# A minibinder at the methionine loop of a bacteriocin transport accessory protein

A methionine, set in a loop just after a glutamine and a serine, was the landmark of this site. The target was a bacteriocin transport accessory protein from Erysipelotrichales, possibly a single domain of it, and the binder was an 81-residue minibinder. Every structure and binding verdict here came from computation, and none from experiment.

Target sequence: MRLRYKWLTVLLLALCCGCQAHRAKAEVKEVTIYDVAAMVEEKQSFVVVLTQSMCSSCKDFKTMLSTWEPSQDTILYVVKLEEAAQQEGIVKELFPDFYATPGIYYLKKGAVSDRFSASDYRSCTEAFTAWIKKHE

Starting binder sequence: ELEEIIKKIEKLSGGPIFHDKIDLEKLEKLDEKEVEEYKKLKKELEKFIKENPDKEDQEIAFNYLIDVNMILYIVKKIKEN

Here is the predicted structure of the unmutated complex.
């Protein structure tokens, strides 16, 4: 009985650890436009954020993201266009309707499927959470 | 010089570029001379970037190059419709 109780105690602790609420995490992953092109070629589904450093809406969105708690584990792939400016052709090929930063796109199996925009990127938490959930 | 190029861009755009706030009404009113001036300034930015390896200057120049490219693209789309 002492040995069985010991195993039951260990099992309960393992179950308690496994029942610990999983807290969804946002990962911001900086990538190049070439990485995005490869992901497109591989028919991946993902969210990409096209940014530039002197963009006030991009800074507001980054501020919102700093406290954002997603409803599901989410990876946001960020491209800094000022680092890829000499690669303009690739950006236009991948995102032909891109006109202004931030460009926030969901790609489904290598094809642009949706775009997120907000009138105020600092306060877009609920809208962005709903938009991400729509594309799970 | 980069400051001179930026001054020309901002004079052509009618004020500071906010990089994320493009005035579509202004772009609809651009004439051919103004469009050609944007194209000229694009080439000046590209030359500056090629000849000047300073990372801070390049970052600024690339931000303006992105904006000029967006402006030229939007103008092309407006004129197609």
């Amino acid at each position: 009985m002492r040995l069985r109780y010991k195993w039951l105690t260990v099992l309960l602790l393992a179950l308690c650890c496994g029942c610990q609420a999983h807290r969804a995490k946002a990962e911001v992953k900086e990538v190049t436009i070439y990485d995005v092109a490869a992901m497109v070629e591989e028919k991946q589904s993902f969210v990409v954020v096209l940014t530039q450093s002197m963009c006030s809406s991009c800074k507001d969105f980054k501020t919102m993201l700093s406290t954002w708690e997603p409803s599901q584990d989410t990876i946001l792939y960020v491209v800094k266009l000022e680092e890829a400016a000499q690669q303009e052709g690739i950006v236009k090929e991948l995102f032909p309707d891109f006109y202004a930063t931030p460009g926030i796109y969901y790609l489904k199996k290598g094809a642009v499927s949706d775009r997120f925009s907000a009138s105020d990127y600092r306060s877009c938490t609920e809208a962005f959470t709903a938009w991400i959930k729509k594309h799970e | 010089e980069l400051e001179e190029i930026i001054k020309k861009i901002e004079k052509l755009s009618g004020g500071p570029i906010f990089h994320d706030k493009i005035d579509l009404e202004k772009l609809e009113k651009l004439d051919e001379k103004e469009v050609e001036e944007y194209k000229k300034l694009k080439k000046e930015l590209e030359k500056f970037i090629k000849e000047n390896p300073d990372k801070e200057d390049q970052e600024i120049a690339f931000n303006y190059l992105i904006d000029v490219n967006m402006i030229l693209y939007i103008v092309k789309k407006i004129k197609e419709n």

The binder laid its fourth helix across the target's Gln52–Met54 loop, past Leu81, Glu82 and Glu88, and on to a loop bearing Pro96, Phe98 and Tyr99. A binder loop met the target around Cys55, Ser56 and Ser57. Each mutant was made from the baseline, the best design up to that point, and compared with it. Edited residues always belonged to the binder, and the residues they touched to the target.

## The binder's fourth helix

The first mutant combined Phe62Ala and Asn63Gln. Phe62 had rested on the target's Glu82, Ala85 and Gln86, while Asn63 had hydrogen-bonded to Gln52, Ser53 and the loop backbone and lain against Met54. The pair was predicted to bind worse, and no reliable pose emerged. Alanine gave up packing surface and glutamine moved the amide outward, so either could have been responsible.

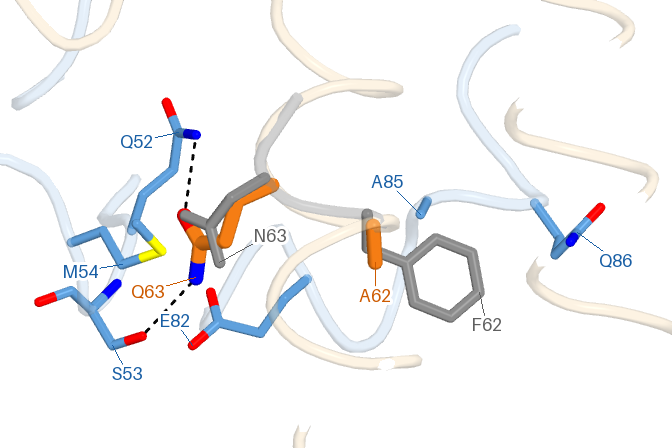
Phe62Ala and Asn63Gln near the target's Gln52–Met54, Glu82, Ala85 and Gln86, with old side chains gray, new ones orange and target residues blue. Throughout, dashed lines are the polar contacts of just the one model drawn; only those that persist from model to model count as bonds in the text.

Next came Ile49Asn with Ile66Leu. Ile49, on the third helix, had made no lasting target contact, and Ile66 had sat against Gln52, Leu81 and Glu82. Predicted binding was weaker, with the binder's placement uncertain. Leucine's different branching may have fitted poorly, or a polar residue at 49 may have unsettled the binder's own packing.

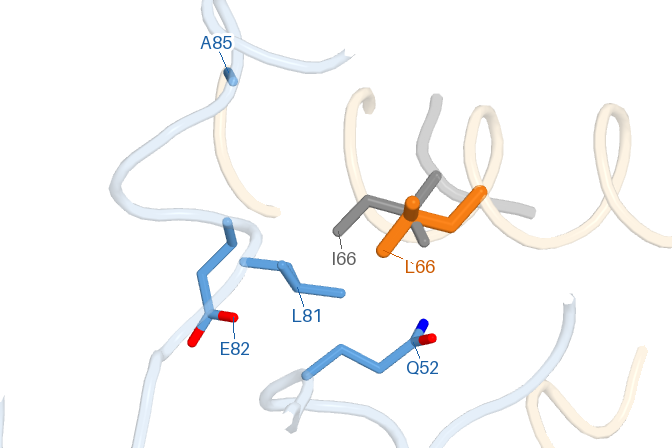
Ile66Leu beside the target's Gln52, Leu81, Glu82 and Ala85.

Tyr73Leu and Lys77Ser altered the far end of the fourth helix, where Tyr73 had hydrogen-bonded to the backbone of the target's Pro96 and Lys77 had no regular partner. This mutant was far inferior by the score and could not be placed with confidence. Leucine had no hydroxyl to offer that backbone, which made it the likelier cause.

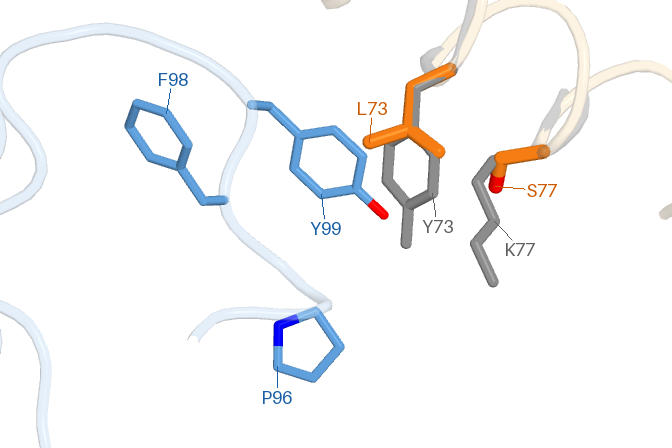
Tyr73Leu and Lys77Ser laid onto the baseline pose, with the target's Pro96, Phe98 and Tyr99.

Asn63Lys was then paired with Tyr73Leu, replacing the side chains that bonded to the target's Gln52–Met54 loop and to Pro96. The mutant underperformed badly in silico, yielding no dependable complex. Both sets of hydrogen bonds were at stake, so lysine's share of the loss could not be judged.

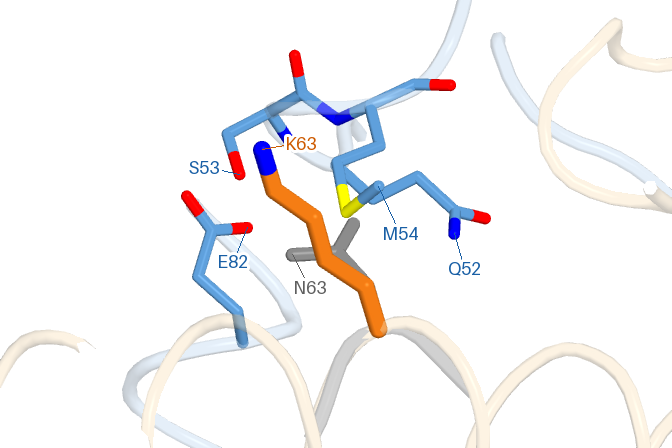
Asn63Lys laid onto the baseline pose, with the target's Gln52, Ser53, Met54 and Glu82.

Glu59Leu accompanied Tyr73Gln. Glu59 had hydrogen-bonded to the target's Ser53 while lying near the like charge of Glu82, and Tyr73 had held the Pro96 backbone. Predicted binding was much weaker, and the pose was unresolved. Any relief of charge repulsion was apparently outweighed by giving up the Ser53 bond, the tyrosine, or both.

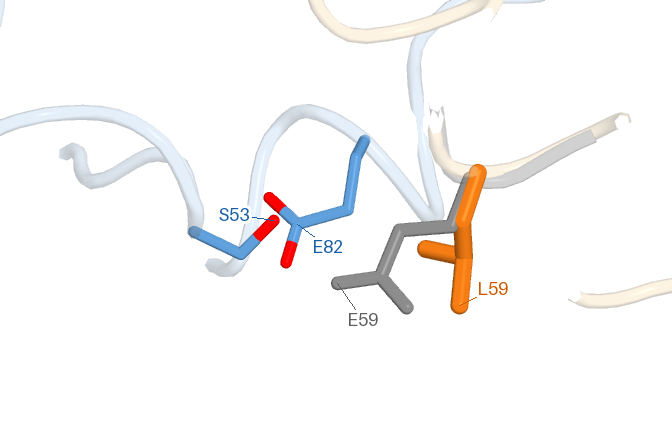
Glu59Leu laid onto the baseline pose, with the target's Ser53 and Glu82.

Phe62Lys, made alone, replaced the ring lying on the target's Glu82, Ala85 and Gln86. It was predicted to bind better and became the baseline. Lys62 still packed on Glu82 and Ala85, and elsewhere the binder's Lys42 gained a salt bridge to the target's Glu88. Lysine probably suited this acidic patch by combining a hydrocarbon stem with a positive tip, although no salt bridge appeared for Lys62 itself.

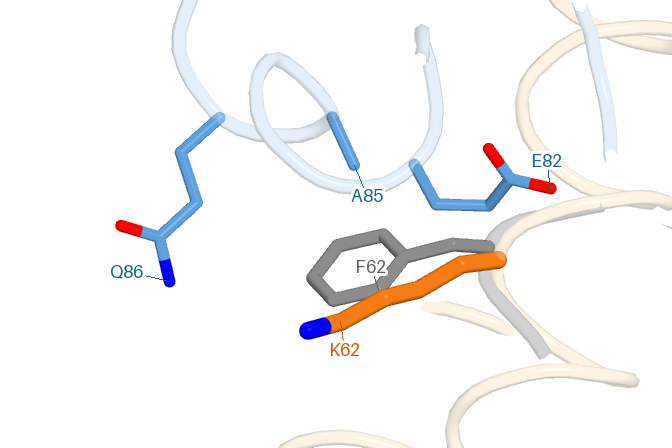
Phe62Lys beside the target's Glu82, Ala85 and Gln86.

## The serine contacts and the Gln52 region

Asp20Glu and Glu59Gly changed acidic residues that had hydrogen-bonded to the target's Ser57 and Ser53, respectively. The result was inferior by the score. Glu20 bonded to Ser56 instead, and Gly59 kept no stable contact. Glycine both gave up the Ser53 bond and tends to loosen helices, making it a plausible cause.

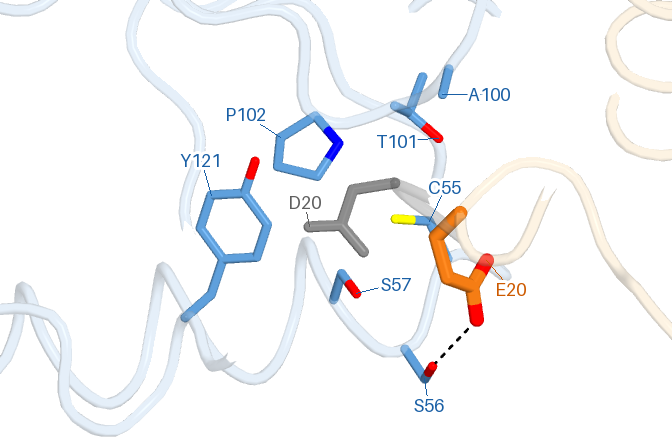
Asp20Glu with the target's Cys55, Ser56, Ser57 and nearby Ala100–Pro102.

Another mutant joined Asn63Leu to Tyr73Gln. In this baseline Asn63 had bonded to the target's Gln52, Ser53, Glu82 and the Met54 backbone, and Tyr73 had packed on Lys92 and Pro96 while keeping its backbone bond. The mutant was predicted to bind far worse, without a trustworthy pose. Leucine resembled asparagine in size but had no polar group, though the tyrosine's removal might have been enough.

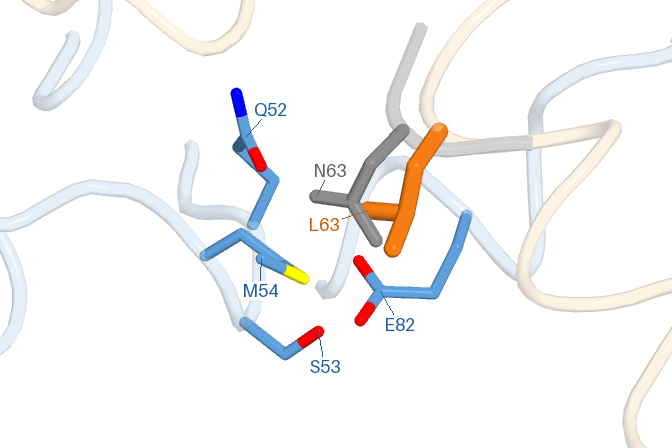
Asn63Leu among the target's Gln52, Ser53, Met54 and Glu82.

His19Leu was tested with Ile66Val. His19 had only grazed the target's Ser56, Ala100 and Thr101, whereas Ile66 had pressed on Gln52, Leu81 and Glu82. The mutant outperformed the baseline in silico, and both edits were carried forward. Leu19 packed on Ala100, and Val66 touched Gln52, Leu81 and Ala85. Elsewhere, the binder's Asn63 lost a hydrogen bond to Gln52, and its Met70 lost contact with Ala100. A better nonpolar fit at either edited position could have explained the gain.

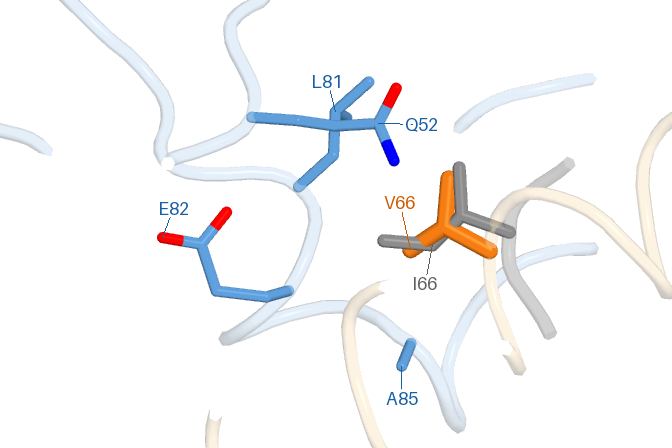
Ile66Val beside the target's Gln52, Leu81, Glu82 and Ala85.

## The Pro96 loop and the Met54 loop

Tyr73Gln was then made by itself, replacing the residue that lay on the target's Lys92 and bonded to the Pro96 backbone. Predicted binding was far weaker, and no convincing pose remained. This isolated the position and showed that the edit could have accounted for the losses in earlier mutants carrying it. Glutamine can donate a hydrogen bond, so tyrosine's reach and rigid ring probably mattered as well as its polarity.

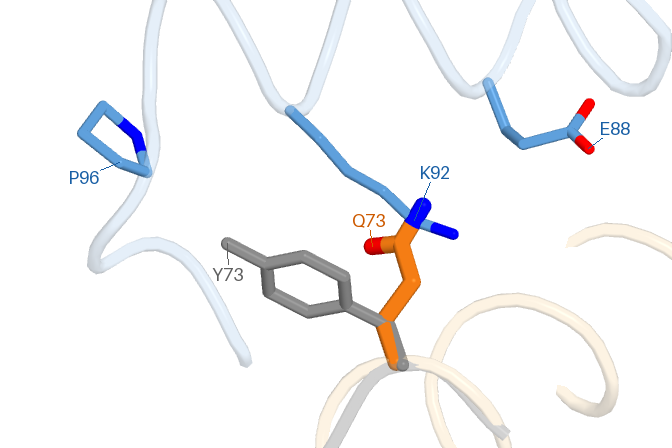
Tyr73Gln laid onto the baseline pose, with the target's Glu88, Lys92 and Pro96.

Asn63Lys returned with Met70Leu. Asn63 had been bonded into the target's Gln52–Met54 loop, and Met70 had lain against Phe98 and Tyr99. The combination was greatly inferior by the score, with no settled placement, even though Tyr73 was intact. Lysine may have been too long for the loop, or branched leucine less able than methionine to mould itself to the rings.

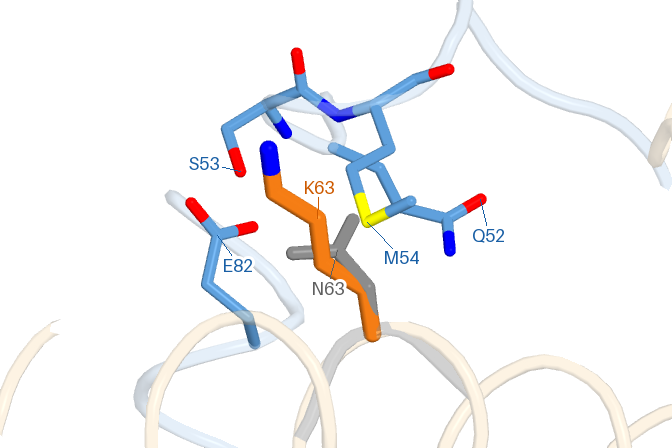
Asn63Lys laid onto the baseline pose, with the target's Gln52–Met54 and Glu82.

Ile49Leu and Tyr73Asn replaced a marginal contact with the target's Gln86 and the contacts with Lys92 and Pro96. The mutant was predicted to bind much worse, and its pose was unreliable. Asparagine, shorter still than glutamine, presumably could not span the gap to Pro96, although the edit at 49 was not separately tested.

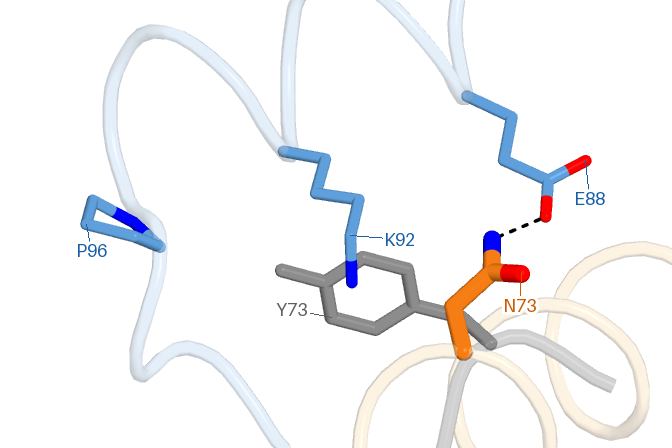
Tyr73Asn near the target's Glu88, Lys92 and Pro96.

Ile60Val shortened a side chain that had packed on the target's Met54. Predicted binding was essentially unchanged, and the baseline was kept. Val60 maintained the contact, suggesting that isoleucine's extra carbon contributed little.

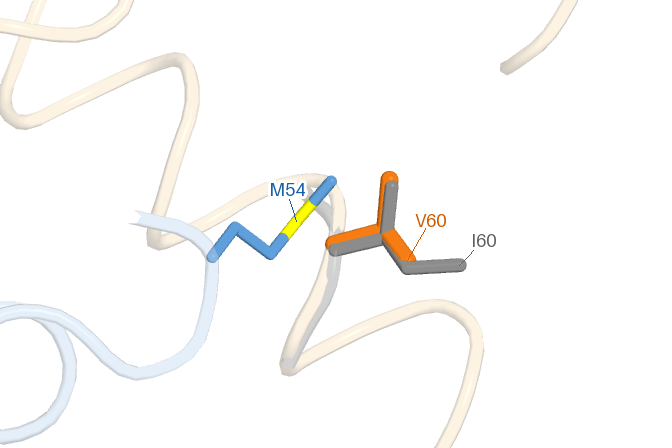
Ile60Val beside the target's Met54.

Asn63Trp and Leu65Lys altered the residue bonded to the target's Gln52–Met54 loop and one resting on Ala85. This mutant underperformed by a wide margin in silico and gave no credible pose. A bulky indole could have crowded the loop, while lysine brought a charge to a nonpolar contact. Their effects could not be separated.

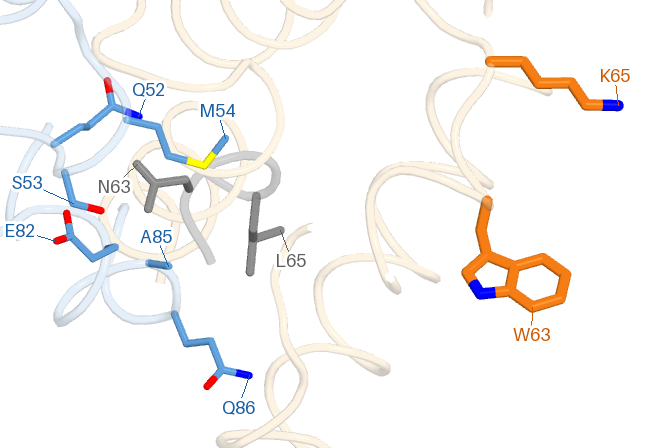
Asn63Trp and Leu65Lys laid onto the baseline pose, with the target's Gln52–Met54, Glu82, Ala85 and Gln86.

## The Ser56–Ser57 turn and the central contacts

Asp20Gln was combined with Met70Lys. Asp20 had packed on the target's Cys55 and Ser57 and hydrogen-bonded to Ser56, Ser57 and the Ser57 backbone, and Met70 had covered Phe98 and Tyr99. Predicted binding was much weaker, leaving the pose in doubt. Removing the carboxylate from the serines could have been costly, as could placing a charge in the aromatic patch.

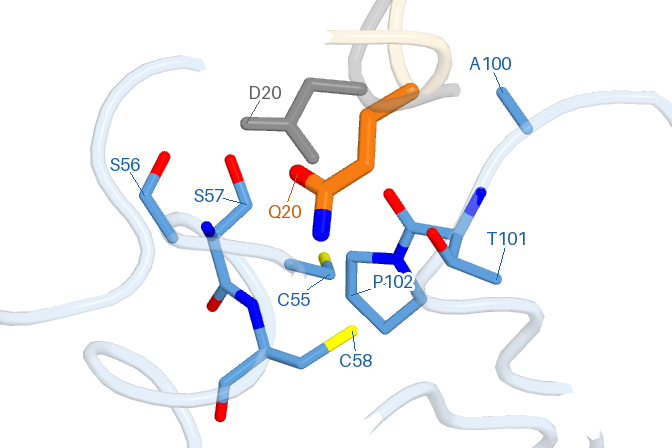
Asp20Gln laid onto the baseline pose, with the target's Cys55–Cys58 and Ala100–Pro102.

Asp20Glu, now alone, lengthened the same side chain at the target's Cys55, Ser56 and Ser57. The mutant was about level by the score and was not adopted. Glu20 packed on Cys55 and Ser56 and bonded to both the side chain and backbone of Ser56. Either acid apparently served, which pointed to Glu59Gly as the cause of the earlier pair's loss, although the baseline had since changed.

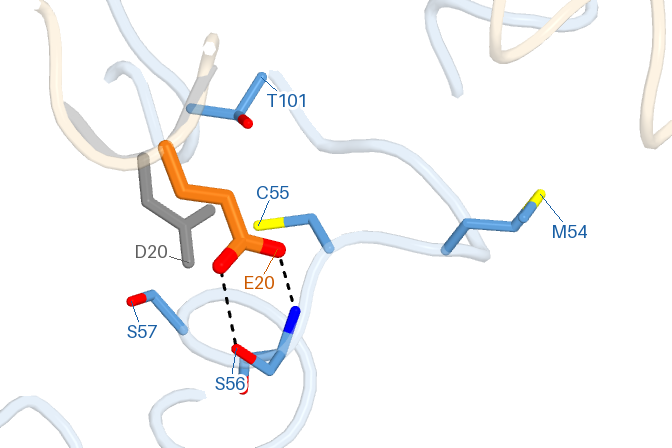
Asp20Glu with the target's Met54–Ser57 and Thr101.

Glu37Gln and Asp67Asn each turned an acid into its amide. Glu37 had no persistent target contact, and Asp67 had hydrogen-bonded to Gln52. The mutant was superior by the score and became the baseline. Gln37 remained clear of the target, and Asn67 kept the Gln52 bond. The binder's Asn63 traded its backbone bond to Gln52 for a side-chain one, Tyr73 regained packing on Pro96, and Ile60 left Met54. Less negative charge may have suited a site containing Glu82 and Glu88, but neither edit could be credited alone.

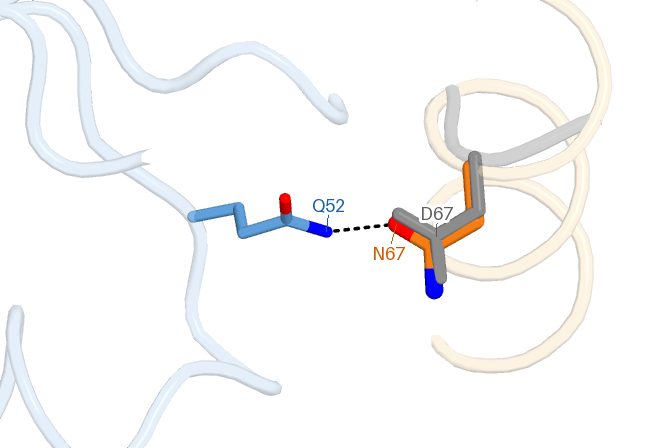
Asp67Asn beside the target's Gln52.

Ile49Glu changed a residue that had just brushed the target's Gln86. It was predicted to bind worse. Glu49 touched Gln86 just as lightly, but the binder's Leu65 and Val66 lost Ala85 and Leu19 lost Thr101, while Ile60 regained Met54. The direct contact did not explain the result; the charge may have disturbed how the binder's helices sat.

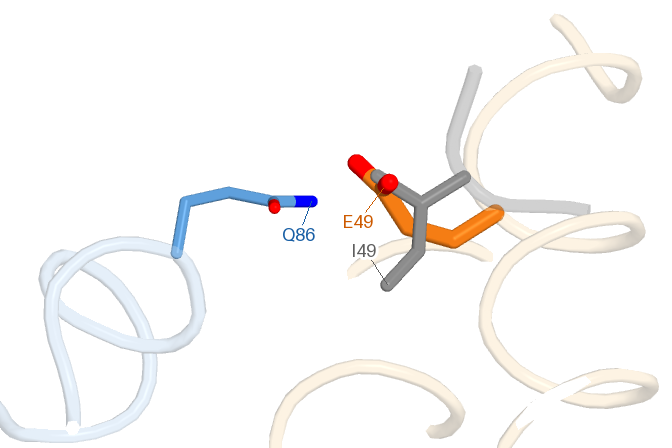
Ile49Glu near the target's Gln86.

Leu65Gln and Met70Tyr replaced the side chains lying on the target's Ala85 and on Phe98 and Tyr99. The mutant underperformed heavily in silico, and no firm pose was found. Glutamine made a nonpolar contact polar, and a rigid tyrosine may not have fitted where methionine could bend. Either could have caused the loss.

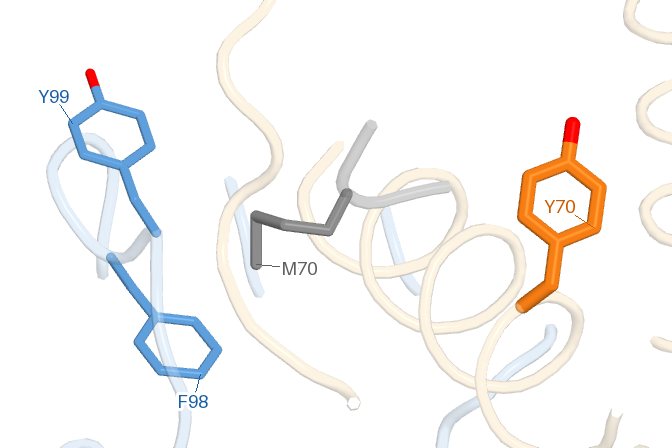
Met70Tyr laid onto the baseline pose, with the target's Phe98 and Tyr99.

## What the predictions favored at this site

The best design carried His19Leu, Glu37Gln, Phe62Lys, Ile66Val and Asp67Asn. It was predicted to bind far better than the starting design, and its modelled interface was confident.

Final binder sequence: ELEEIIKKIEKLSGGPIFLDKIDLEKLEKLDEKEVEQYKKLKKELEKFIKENPDKEDQEIAKNYLVNVNMILYIVKKIKEN

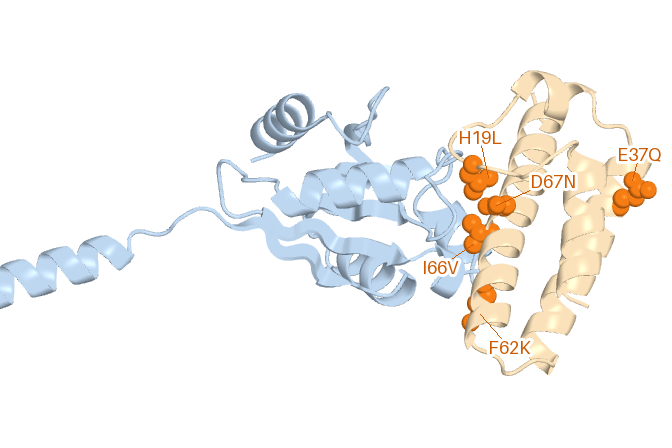
The whole final complex, with the target pale blue, the binder pale orange and side chains that differ from the start as orange spheres.

The predictions favored tyrosine at binder position 73, reaching the target's Pro96 backbone and packing on Lys92, Pro96 and Tyr99. They also favored a compact amide at 63 for the Gln52–Met54 loop and flexible, nonpolar methionine at 70 for Phe98 and Tyr99. Every mutant altering these positions lost ground, though only 73 was tested alone.

Around the target's Glu82 and Glu88, the models preferred lysine at binder position 62, with Lys42 supplying a salt bridge. Valine at 66 and leucine at 65 covered the nonpolar patch of Leu81 and Ala85, and leucine at 19 met Thr101. Polar partners were asparagine at 67 for Gln52, glutamate at 59 for Ser53, and either acid at 20 for the Ser56–Ser57 turn. The choices at 19, 66 and 67 were supported only as parts of paired edits.

The predictions argued most clearly against shortening Tyr73 or placing an acid at 49. With less certainty, they also disfavored glycine at 59, longer or nonpolar residues at 63, polar residues at 65, and branched, charged or aromatic replacements for Met70.